# Antibody mutations at the surface of the methyltransferase RsmD

The target is 16S rRNA (Guanine(966)-N(2))-methyltransferase RsmD from Acholeplasmataceae bacterium.

Target sequence: MKIISGKHRSRIIKYHKSETTRPTSNMVREGVFNMLSDITDFTVLDLFAGSGQYGLEALSRGAKHVYFNDIDRKNVKLIKENIKSLNEELNATVHNLDYEKAINHYENNNLKFDLIFIDPPYFKGIYENVIKLILPRLNETGVIIIEISKTLDLDLSNFNIEILKDRNYGSKRILIITSI

Starting antibody Fv, with heavy chain (H:) and light chain (L:) each numbered sequentially: VH: DVQLQESGPSLVKPSQTLSLTCSVTGDLIYARVWSWIRKFPGNRLEYMGYVFFFGETNYNPSLKSRISITRDTSKNQYYLDLNSVTTEDTATYYCANKYLDYWGQGTLVTVSA VL: DIVLTQSPATLSVTPGNSVSLSCRASQSISTYLHWYQQKSHESPRLLIKAATTRVSGIPSRFSGSGSGTDFTLSINSVETEDFGMYFCQQYYTVNKTFGGGTKLEIK

A model of the two together, with the target as the first chain:
């Protein structure tokens, strides 16, 4: 997989082809970052990072700092290897936690984010629970990027949020949301 | 610390376009999402809409055919255009941040022949 | 649109006495309501956010209560600098709306 744009453009990053890790297609990732425009100096969270493709692209495009989390130790090792190959160790923090514990850690350290990527493995209620827990971690002008199957009926009506973008890319649906 | 300043004409003729600028100084994190609000004679406040840093907007439905809110992030400036004004658009116009806890000082715009 | 009805329209009070200002929403808005003060020739000033949370720097004599459709701003022991307009504002929807205001004036 290659970094699409920014200071690390065309650099090759490693990824796993396991069923627990799904590398984001170049088309989806390019579409997401094109919708966001300039992310210079953003503090970013890649909460279900996998190989870190979203977070690494954000670093390449000028993000100030990226927090990566994944529950799978093999993914965390891979994320750290990719960060090192790009010489981005000072601009990245990596955790190996389940998402609830990761969010609790961010809360306890008073961390807030300008950009949050949410691409979890699917199980019932996962998106609603993640959104509930992560919304307090969003900066005033921050946005959350949610990657979901385009056949999933996600009801966000119980949250005080606004949907800014809702786009299909192949079999994926991308939502950009913010707090009201 | 964010400081907001509205600027533009104080008098606009009916049927013309009212154009205002909001200039923002201070912490650039607050320069990413901006709202426009107006206060009519008689103390009625109306939320007009906002623009996000990537250009996405949301407008008050009552204004949707006449309003445009745009930005120039390189200048930290945000613009309000209100087309086809009438005397009923006479108001004090404010820019504010997303949460409406930082407001500019306001600028009175009178629409009169 | 969500309509916010403020009452009374005008409230006359002697400094030192306490008052309560009402804001009623046309539908439930949970706790997504702010209170503002606006004095003559000034911009609105946020007093209470999320129905009950006093903003840093706002005197403790100001407090907010309520949820759903009925909200109250209380001012204990009104001071001379408190006279002016008070507005409630909902952010339950993206199309924010304001109440018509309550004028607090000296009796």
């Amino acid at each position: 997989m290659k970094i699409i744009s920014g200071k690390h453009r065309s650099r090759i990053i490693k990824y796993h082809k396991s069923e627990t890790t799904r590398p984001t297609s170049n088309m989806v990732r390019e579409g997401v970052f094109n919708m966001l425009s300039d992310i210079t100096d953003f503090t970013v969270l890649d909460l279900f990072a996998g190989s870190g493709q979203y977070g690494l692209e954000a670093l390449s495009r000028g993000a100030k700092h990226v927090y990566f989390n994944d529950i799978d130790r093999k993914n965390v090792k891979l994320i750290k290897e990719n960060i090192k190959s790009l010489n981005e160790e000072l601009n990245a923090t990596v955790h190996n936690l389940d998402y609830e514990k990761a969010i609790n850690h961010y809360e306890n350290n008073n961390l807030k984010f300008d950009l949050i990527f949410i691409d979890p493995p699917y199980f019932k209620g996962i998106y609603e629970n993640v959104i509930k827990l992560i919304l307090p971690r969003l900066n005033e002008t921050g946005v959350i990027i949610i990657e979901i199957s385009k056949t999933l009926d996600l009801d966000l009506s119980n949250f005080n949020i606004e949907i800014l973008k809702d786009r299909n890319y192949g079999s994926k649906r991308i939502l950009i949301i913010t707090s009201i | 610390d964010v400081q907001l300043q509205e600027s533009g004409p104080s008098l606009v003729k009916p049927s013309q376009t009212l154009s205002l600028t909001c200039s923002v100084t201070g912490d650039l994190i607050y320069a990413r999402v901006w709202s426009w609000i107006r206060k009519f004679p008689g103390n009625r406040l109306e939320y007009m809409g906002y623009v996000f840093f990537f250009g996405e907007t949301n407008y008050n439905p009552s204004l949707k055919s006449r309003i445009s809110i745009t930005r120039d992030t390189s200048k930290n400036q945000y613009y309000l255009d209100l087309n086809s004004v009438t005397t009923e658009d006479t108001a004090t116009y404010y820019c504010a941040n997303k949460y409406l806890d930082y407001w500019g000082q306001g600028t009175l715009v009178t629409v009169s022949a | 649109d969500i309509v916010l009805t403020q009452s009374p329209a005008t409230l006359s009070v002697t400094p030192g006495n306490s008052v309560s200002l009402s804001c009623r929403a046309s539908q439930s808005i949970s706790t997504y309501l702010h209170w503002y003060q606006q004095k003559s020739h000034e911009s609105p000033r946020l007093l209470i956010k999320a129905a009950t949370t006093r903003v840093s720097g706002i005197p403790s004599r100001f407090s907010g209560s309520g949820s759903g459709t009925d909200f109250t701003l209380s001012i204990n022991s009104v001071e001379t600098e408190d006279f002016g307009m008070y507005f409630c504002q909902q952010y339950y929807t993206v199309n924010k709306t304001f109440g018509g205001g309550t004028k607090l004036e000296i009796k």

All structures here are computed models, and each verdict on binding is a prediction drawn from them, not a measurement.

## 1. H:F54Y + H:N97Y + L:Y32I

What happens when H:F54Y in CDR-H2 is combined with H:N97Y in CDR-H3 and L:Y32I in CDR-L1?

Result: The modelled interaction gets much weaker, so the parent stays as it is. In the parent, H:F54 lies against target L36, L164 and K165, H:N97 hydrogen-bonds to target E140, and L:Y32 rests on target N160. The mutant's model does not place any of the three new side chains reliably. One plausible factor is that isoleucine gives up the aromatic ring of L:Y32, but the three mutations cannot be separated.

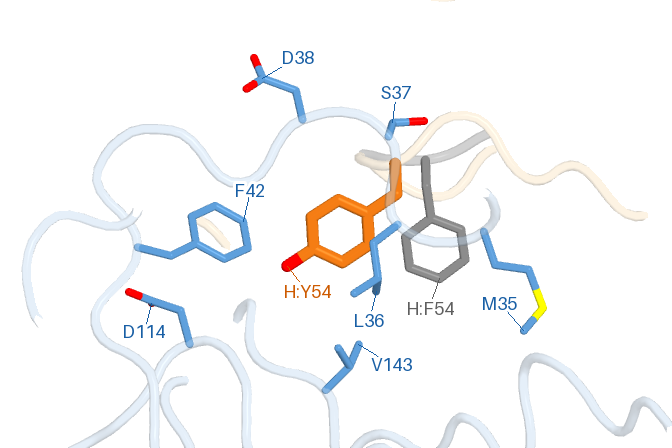
Close-up of H:F54Y, old side chain gray and new one orange, with target residues M35, L36, S37, D38, F42, D114 and V143 in blue. Dashes in these pictures mark polar contacts in a single prediction; some don't hold up in repeat predictions, and the text doesn't count them.

## 2. H:I29V + H:F54P + H:N97S

Do a smaller H:I29V in CDR-H1, H:F54P in CDR-H2 and H:N97S in CDR-H3 suit the target together?

Result: This mutant is predicted to impair binding severely, and the parent is kept. Before the change, H:I29 only grazes target T141, while H:F54 covers L36, L164 and K165 and H:N97 hydrogen-bonds to E140. None of the replacements has a dependable position in the model. Proline is smaller than phenylalanine and has no aromatic ring, which may cost contact at position 54, though the blame cannot be assigned to one mutation.

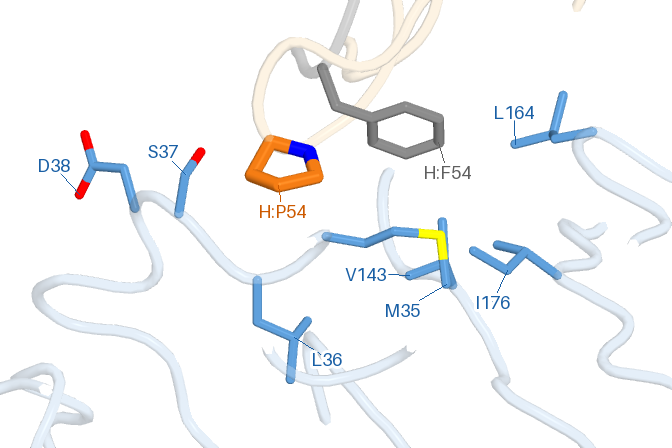
Close-up of H:F54P with target residues M35, L36, S37, D38, V143, L164 and I176.

## 3. H:R32H

Can histidine stand in for arginine at H:32, in CDR-H1?

Result: Predicted affinity decreases, and the parent keeps its arginine. H:R32 packs against target F42 and T141 and forms a salt bridge with target D114. H:H32 still touches F42 and T141 and gains a hydrogen bond to T141, but the salt bridge is gone. Nearby, H:E56 also loses its contact with target L164. The likely reason for the drop is charge: arginine is reliably positive opposite the acidic D114, whereas histidine is mostly neutral at neutral pH.

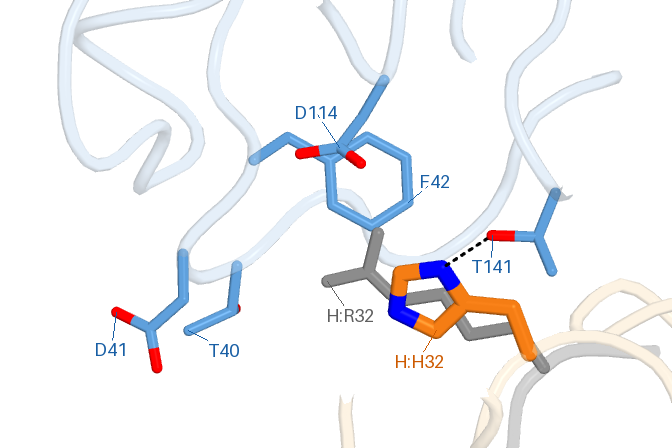
Close-up of H:R32H with target residues T40, D41, F42, D114 and T141.

## 4. H:E56L + H:Y99D + L:V94I

What if H:E56L in CDR-H2, H:Y99D in CDR-H3 and L:V94I in CDR-L3 are made at once?

Result: Binding is predicted to be far poorer, and the parent is unchanged. The parent's H:E56 contacts target L164 and K165, with a salt bridge to K165. H:Y99 packs against E140 and hydrogen-bonds to S179, and L:V94 sits on E162 and I180. The new side chains cannot be placed with confidence. H:Y99D brings a negative charge to a residue that neighbours the acidic E140, a probable source of repulsion, but its share of the loss is unknown.

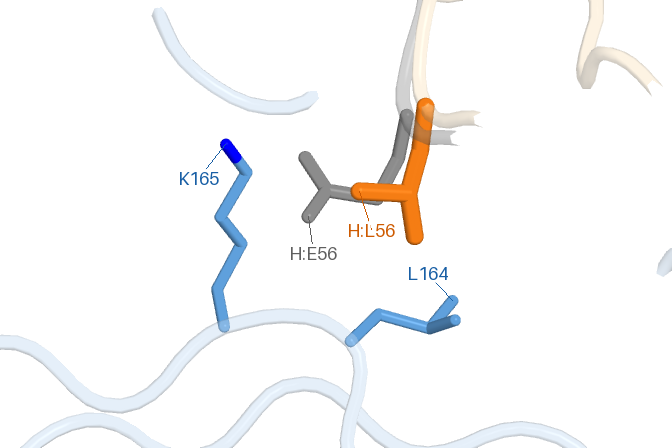
Close-up of H:E56L with target residues L164 and K165.

## 5. H:E56S

How does a small, neutral serine fare at H:56, in CDR-H2?

Result: Predicted affinity is essentially unchanged, and the parent retains H:E56. The glutamate's salt bridge with target K165 disappears, and H:S56 merely skims L164. Elsewhere, H:F54 gains contact with target V143 while H:N58 loses its hydrogen bond to target E162. The even outcome suggests that the charge at position 56 is not essential in this model, despite the attractive pairing of glutamate with lysine.

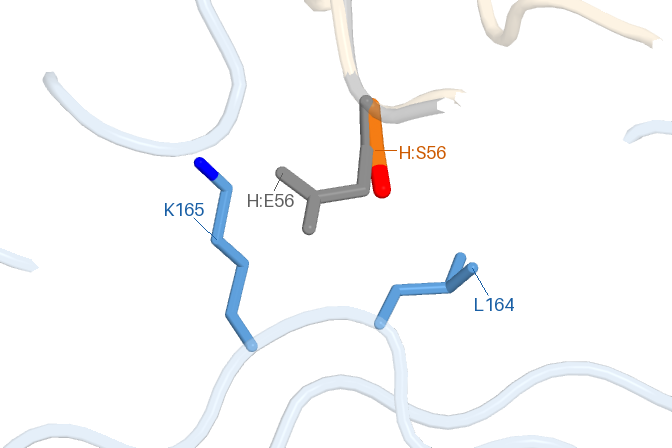
Close-up of H:E56S with target residues L164 and K165.

## 6. H:V33I

Is there a benefit in making H:V33, in CDR-H1, one carbon larger?

Result: The modelled interaction gets much weaker, and valine stays in the parent. Both H:V33 and H:I33 pack against target T141, so the listed contact survives the mutation. Valine and isoleucine are both hydrophobic and uncharged, and nothing in the contacts explains so large a loss.

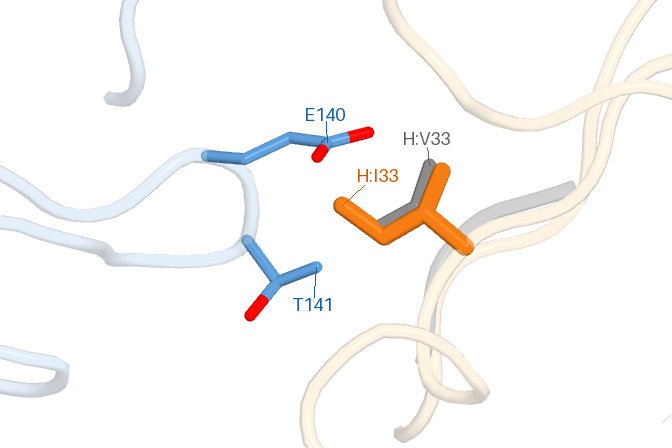
Close-up of H:V33I with target residues E140 and T141.

## 7. H:K98N + L:Y91F

What follows from shortening H:K98 to asparagine in CDR-H3 while removing the hydroxyl of L:Y91 in CDR-L3?

Result: A large fall in predicted affinity, with the parent carried on unaltered. In the parent, the H:K98 side chain hydrogen-bonds to the backbone of target E140 and S179 and to T178. It also packs against E140, and its own backbone hydrogen-bonds to E140. L:Y91 packs on target I180, and its backbone hydrogen-bonds to N160. Neither replacement is reliably placed. Loss of the lysine's positive charge beside E140 may contribute, but the pair does not show which mutation matters more.

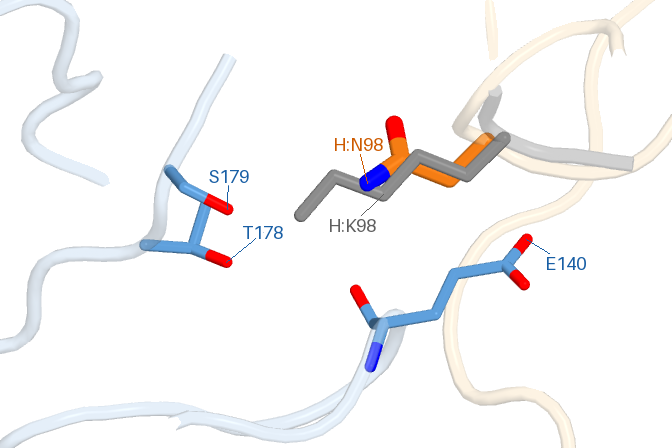
Close-up of H:K98N, with the mutant laid onto the parent's pose and target residues E140, T178 and S179 drawn.

## 8. H:Y30W + H:F52S

Can a larger aromatic at H:30, in CDR-H1, accompany a small polar residue at H:52, in CDR-H2?

Result: The combination is predicted to impair binding badly, so neither mutation is adopted. H:Y30 has only a marginal contact with target E140, whereas H:F52 packs against V143, L164 and T178 on the target's strands. The model gives no trustworthy position for either new side chain. Serine is too small and polar to replace the hydrophobic surface of phenylalanine, a reasonable but unisolated explanation.

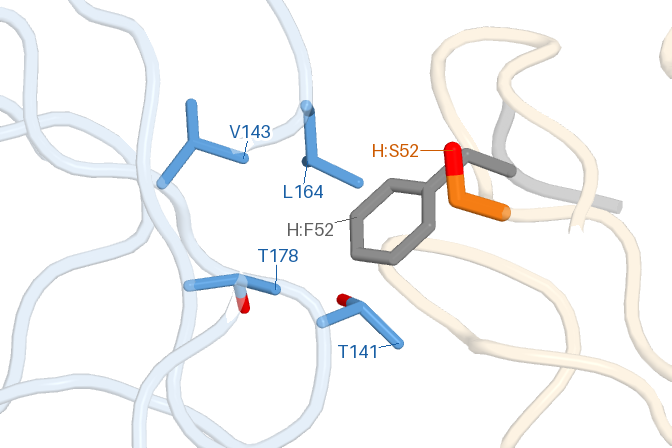
Close-up of H:F52S, with the mutant laid onto the parent's pose and target residues T141, V143, L164 and T178 drawn.

## 9. H:F52M

Would methionine, hydrophobic but not aromatic, serve at H:52?

Result: Predicted binding becomes far weaker, and the parent keeps phenylalanine. H:F52 reaches target V143, L164 and T178, while H:M52 has no settled placement from which new contacts can be read. This mutation stands alone, so the loss belongs to it. An aromatic ring seems to matter here, since methionine keeps the hydrophobic character but not the ring.

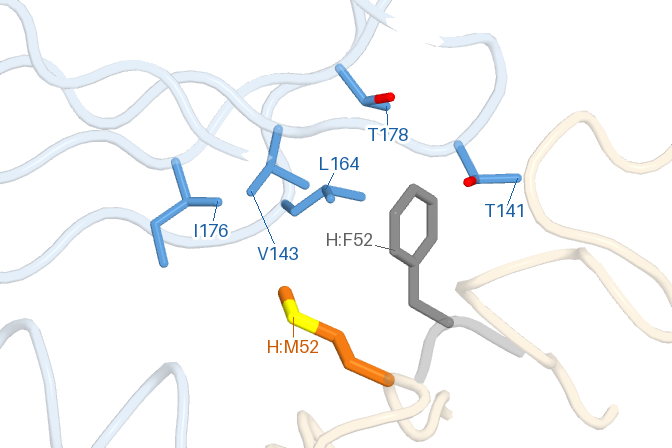
Close-up of H:F52M with target residues T141, V143, L164, I176 and T178.

## 10. H:D101S

What does replacing the acidic H:D101, in CDR-H3, with neutral serine do?

Result: Predicted affinity increases, and H:D101S is carried into the new parent. The original aspartate lies close to target E140, another negatively charged residue. H:S101 makes no lasting contact with the target. The gain therefore probably comes from relieving charge repulsion, not from a new bond.

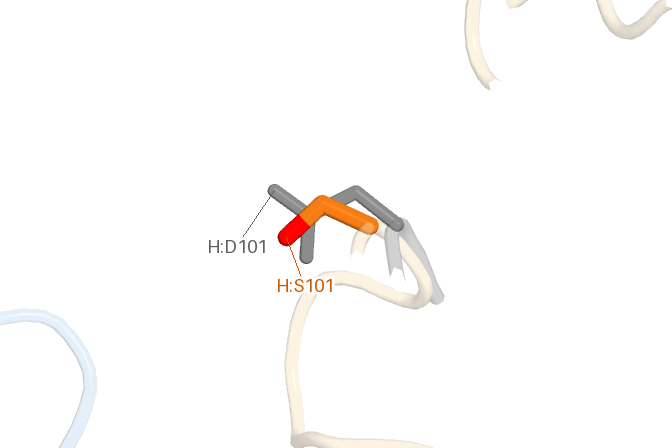
Close-up of H:D101S, where no target residue is near enough to be drawn.

## 11. H:R32M + H:V33I + L:Y32F

How does the new parent tolerate H:R32M and H:V33I in CDR-H1 together with L:Y32F in CDR-L1?

Result: Poorly: the modelled interaction is much weaker, and the parent remains in place. H:R32 contacts target F42 and T141 and pairs with D114, H:V33 touches T141, and L:Y32 lies on N160. All three new side chains lack a reliable pose. Methionine cannot form the salt bridge to D114, which may explain part of the loss, but the other two mutations prevent a firm assignment.

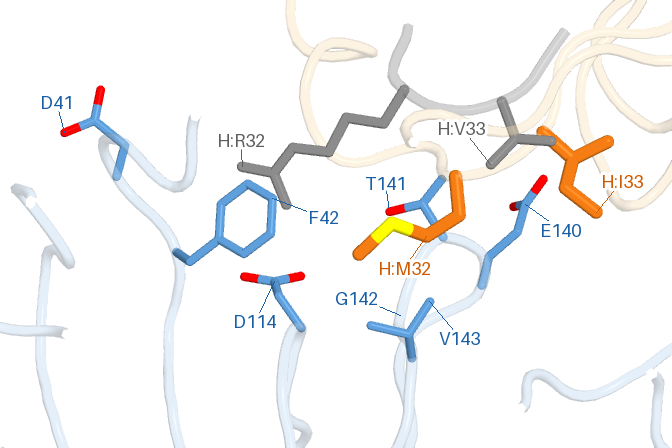
Close-up of H:R32M and H:V33I, with the mutant laid onto the parent's pose and target residues D41, F42, D114, E140, T141, G142 and V143 drawn.

## 12. H:Y50G + L:Y32R + L:Y91L

Can arginine at L:32 and leucine at L:91 work alongside glycine at H:50, in CDR-H2?

Result: Binding is predicted to suffer heavily, and the parent is retained. H:Y50 normally packs against and hydrogen-bonds to target E162; H:G50 makes no steady contact. L:R32 trades N160 for I180 and hydrogen bonds to the backbone of F159 and I161. L:L91 still touches I180, but the backbone hydrogen bond to N160 is lost.

Other light-chain contacts appear: L:T31 hydrogen-bonds to N160 and L:H34 packs on I180. H:Y99 also reaches I180. Meanwhile H:Y30 leaves E140, H:F52 leaves V143, and the backbone of H:K98 no longer bonds to E140. Glycine's lack of a side chain plausibly contributes, though the three effects are entangled.

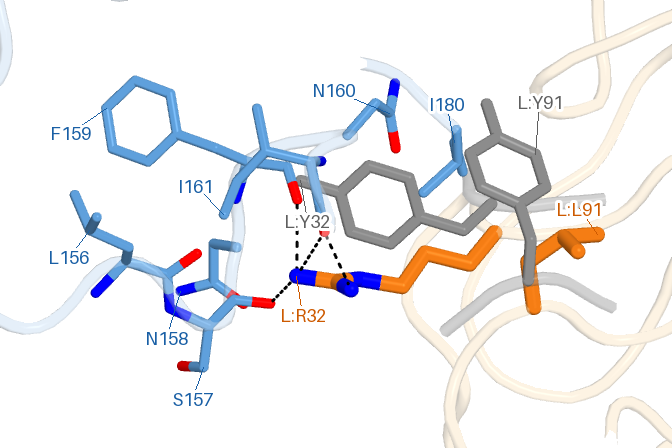
Close-up of L:Y32R and L:Y91L, with the parent's binder laid onto the mutant's pose and target residues L156, S157, N158, F159, N160, I161 and I180 drawn.

## 13. H:K98F + H:Y99K

What if the lysine in CDR-H3 moves along by one, with an aromatic in its old place?

Result: Predicted affinity drops sharply, and the parent keeps both residues. H:K98 holds target E140, T178 and S179 through its side chain, with a further backbone hydrogen bond to E140. H:Y99 also contacts E140, including through its backbone, and hydrogen-bonds to S179. Neither new side chain is confidently positioned. Phenylalanine cannot supply the charge or side-chain hydrogen bonds of H:K98, a likely but unisolated cause.

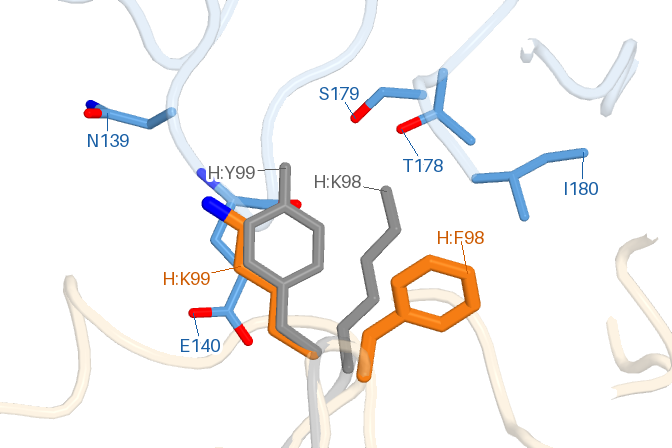
Close-up of H:K98F and H:Y99K, with the mutant laid onto the parent's pose and target residues N139, E140, T178, S179 and I180 drawn.

## 14. H:R32Q + L:Y92R

Does polar, uncharged glutamine suffice at H:32 when L:Y92, in CDR-L3, becomes arginine?

Result: No such benefit is predicted; binding is expected to be much weaker, and the parent stands. H:R32 packs on target F42 and T141 and forms its salt bridge with D114. L:Y92 uses its backbone to hydrogen-bond to N160. The replacements have no dependable positions. Glutamine is polar but carries no charge to pair with D114, which may account for some of the loss.

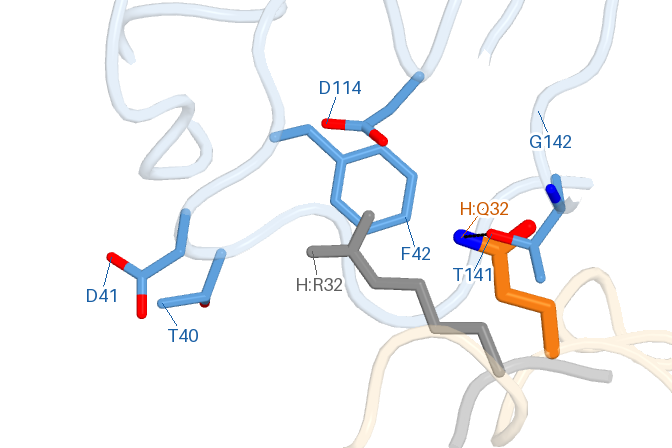
Close-up of H:R32Q with target residues T40, D41, F42, D114, T141 and G142.

## 15. H:F53Y + H:Y99S

What comes of adding a hydroxyl at H:53, in CDR-H2, and trimming H:Y99 to serine in CDR-H3?

Result: The pair is predicted to improve binding, and both mutations enter the new parent. H:Y53 keeps the packing of H:F53 against target F42. H:S99 keeps the backbone hydrogen bond and packing at E140 and adds a side-chain hydrogen bond there, while giving up the one to S179. H:Y30 loses its contact with E140. Serine's small, polar side chain seems compatible with this acidic neighbour, but the gain cannot be divided between the two mutations.

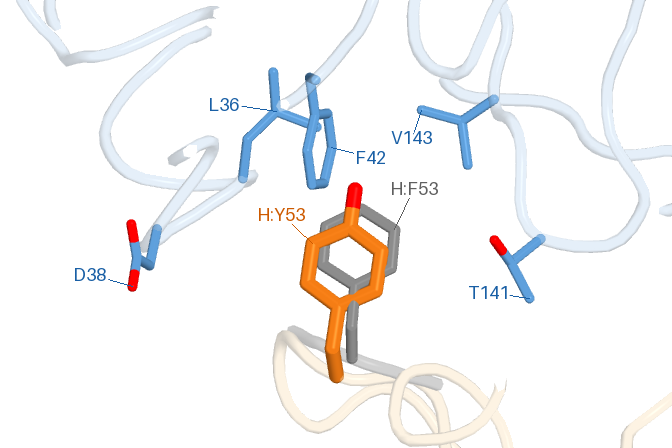
Close-up of H:F53Y with target residues L36, D38, F42, T141 and V143.

## 16. H:V33Q + H:F52W + H:E56T

Can H:V33Q in CDR-H1 be combined with H:F52W and H:E56T in CDR-H2?

Result: The modelled interaction gets stronger, and all three mutations are adopted. H:W52 keeps target V143, L164 and T178 and adds T141. H:Q33 now only brushes T141, and H:T56 replaces the salt bridge to K165 with a hydrogen bond.

Around them, the backbone of H:I29 bonds to T141, H:Y53 hydrogen-bonds to the backbone of L36, and H:K98 packs on T141. H:F54 gives up L36, V143 and L164. Tryptophan's larger aromatic surface probably helps, although no mutation is tested separately here.

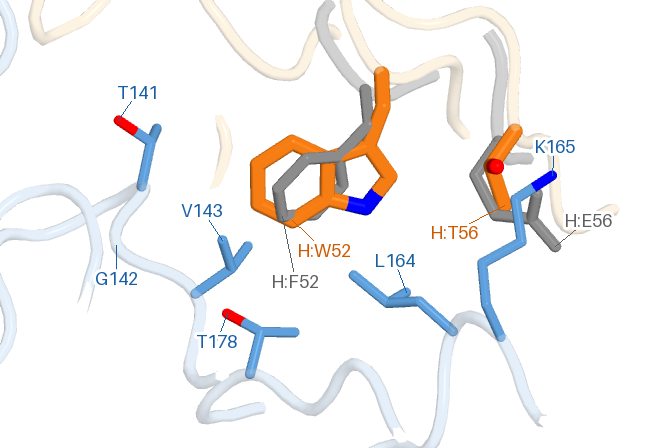
Close-up of H:F52W and H:E56T with target residues T141, G142, V143, L164, K165 and T178.

## The best design

The best design carries H:V33Q, H:F52W, H:F53Y, H:E56T, H:Y99S and H:D101S, and its predicted binding is far better than that of the starting antibody.

Best antibody Fv, heavy and light chains: VH: DVQLQESGPSLVKPSQTLSLTCSVTGDLIYARQWSWIRKFPGNRLEYMGYVWYFGTTNYNPSLKSRISITRDTSKNQYYLDLNSVTTEDTATYYCANKSLSYWGQGTLVTVSA VL: DIVLTQSPATLSVTPGNSVSLSCRASQSISTYLHWYQQKSHESPRLLIKAATTRVSGIPSRFSGSGSGTDFTLSINSVETEDFGMYFCQQYYTVNKTFGGGTKLEIK

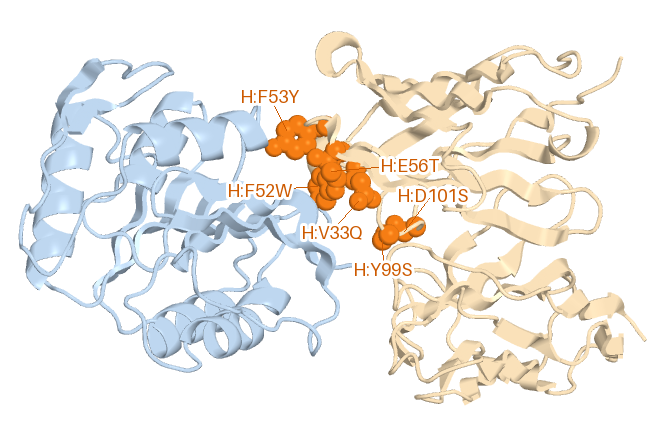
The whole complex, target pale blue and binder pale orange, with the side chains that differ from the start shown as orange spheres.

## What this target wants from a binder

The predictions favor a heavy chain that carries most of the interface. At H:52, they favor a broad aromatic over the target's V143, L164 and T178: methionine alone is strongly unfavorable, and tryptophan appears in an improved combination. At H:32, keep arginine to pair with D114. Histidine alone weakens the prediction, and the mutants with methionine or glutamine do worse still, though with other changes present.

Around the acidic E140, avoid unnecessary negative charge. H:D101S gives the clearest support. Lysine at H:98 is the prudent choice, since both mutants that replace it fare badly, though never in isolation. H:99 does not need an aromatic: serine is accepted alongside H:F53Y. Tyrosine at H:53 can meet both F42 and L36.

H:56 is more forgiving. Serine is neutral in effect and threonine fits an improved combination, so a salt bridge to K165 is not required. H:33 calls for caution: isoleucine alone is strongly unfavorable, yet glutamine is accepted with H:F52W and H:E56T, and simple size or polarity does not settle why.

On the light chain, the safest course is to keep the tyrosines at L:32, L:91 and L:92, near N160 and I180. Every mutant altering them is predicted to be much weaker, but each also changes the heavy chain, so their individual importance remains unproven.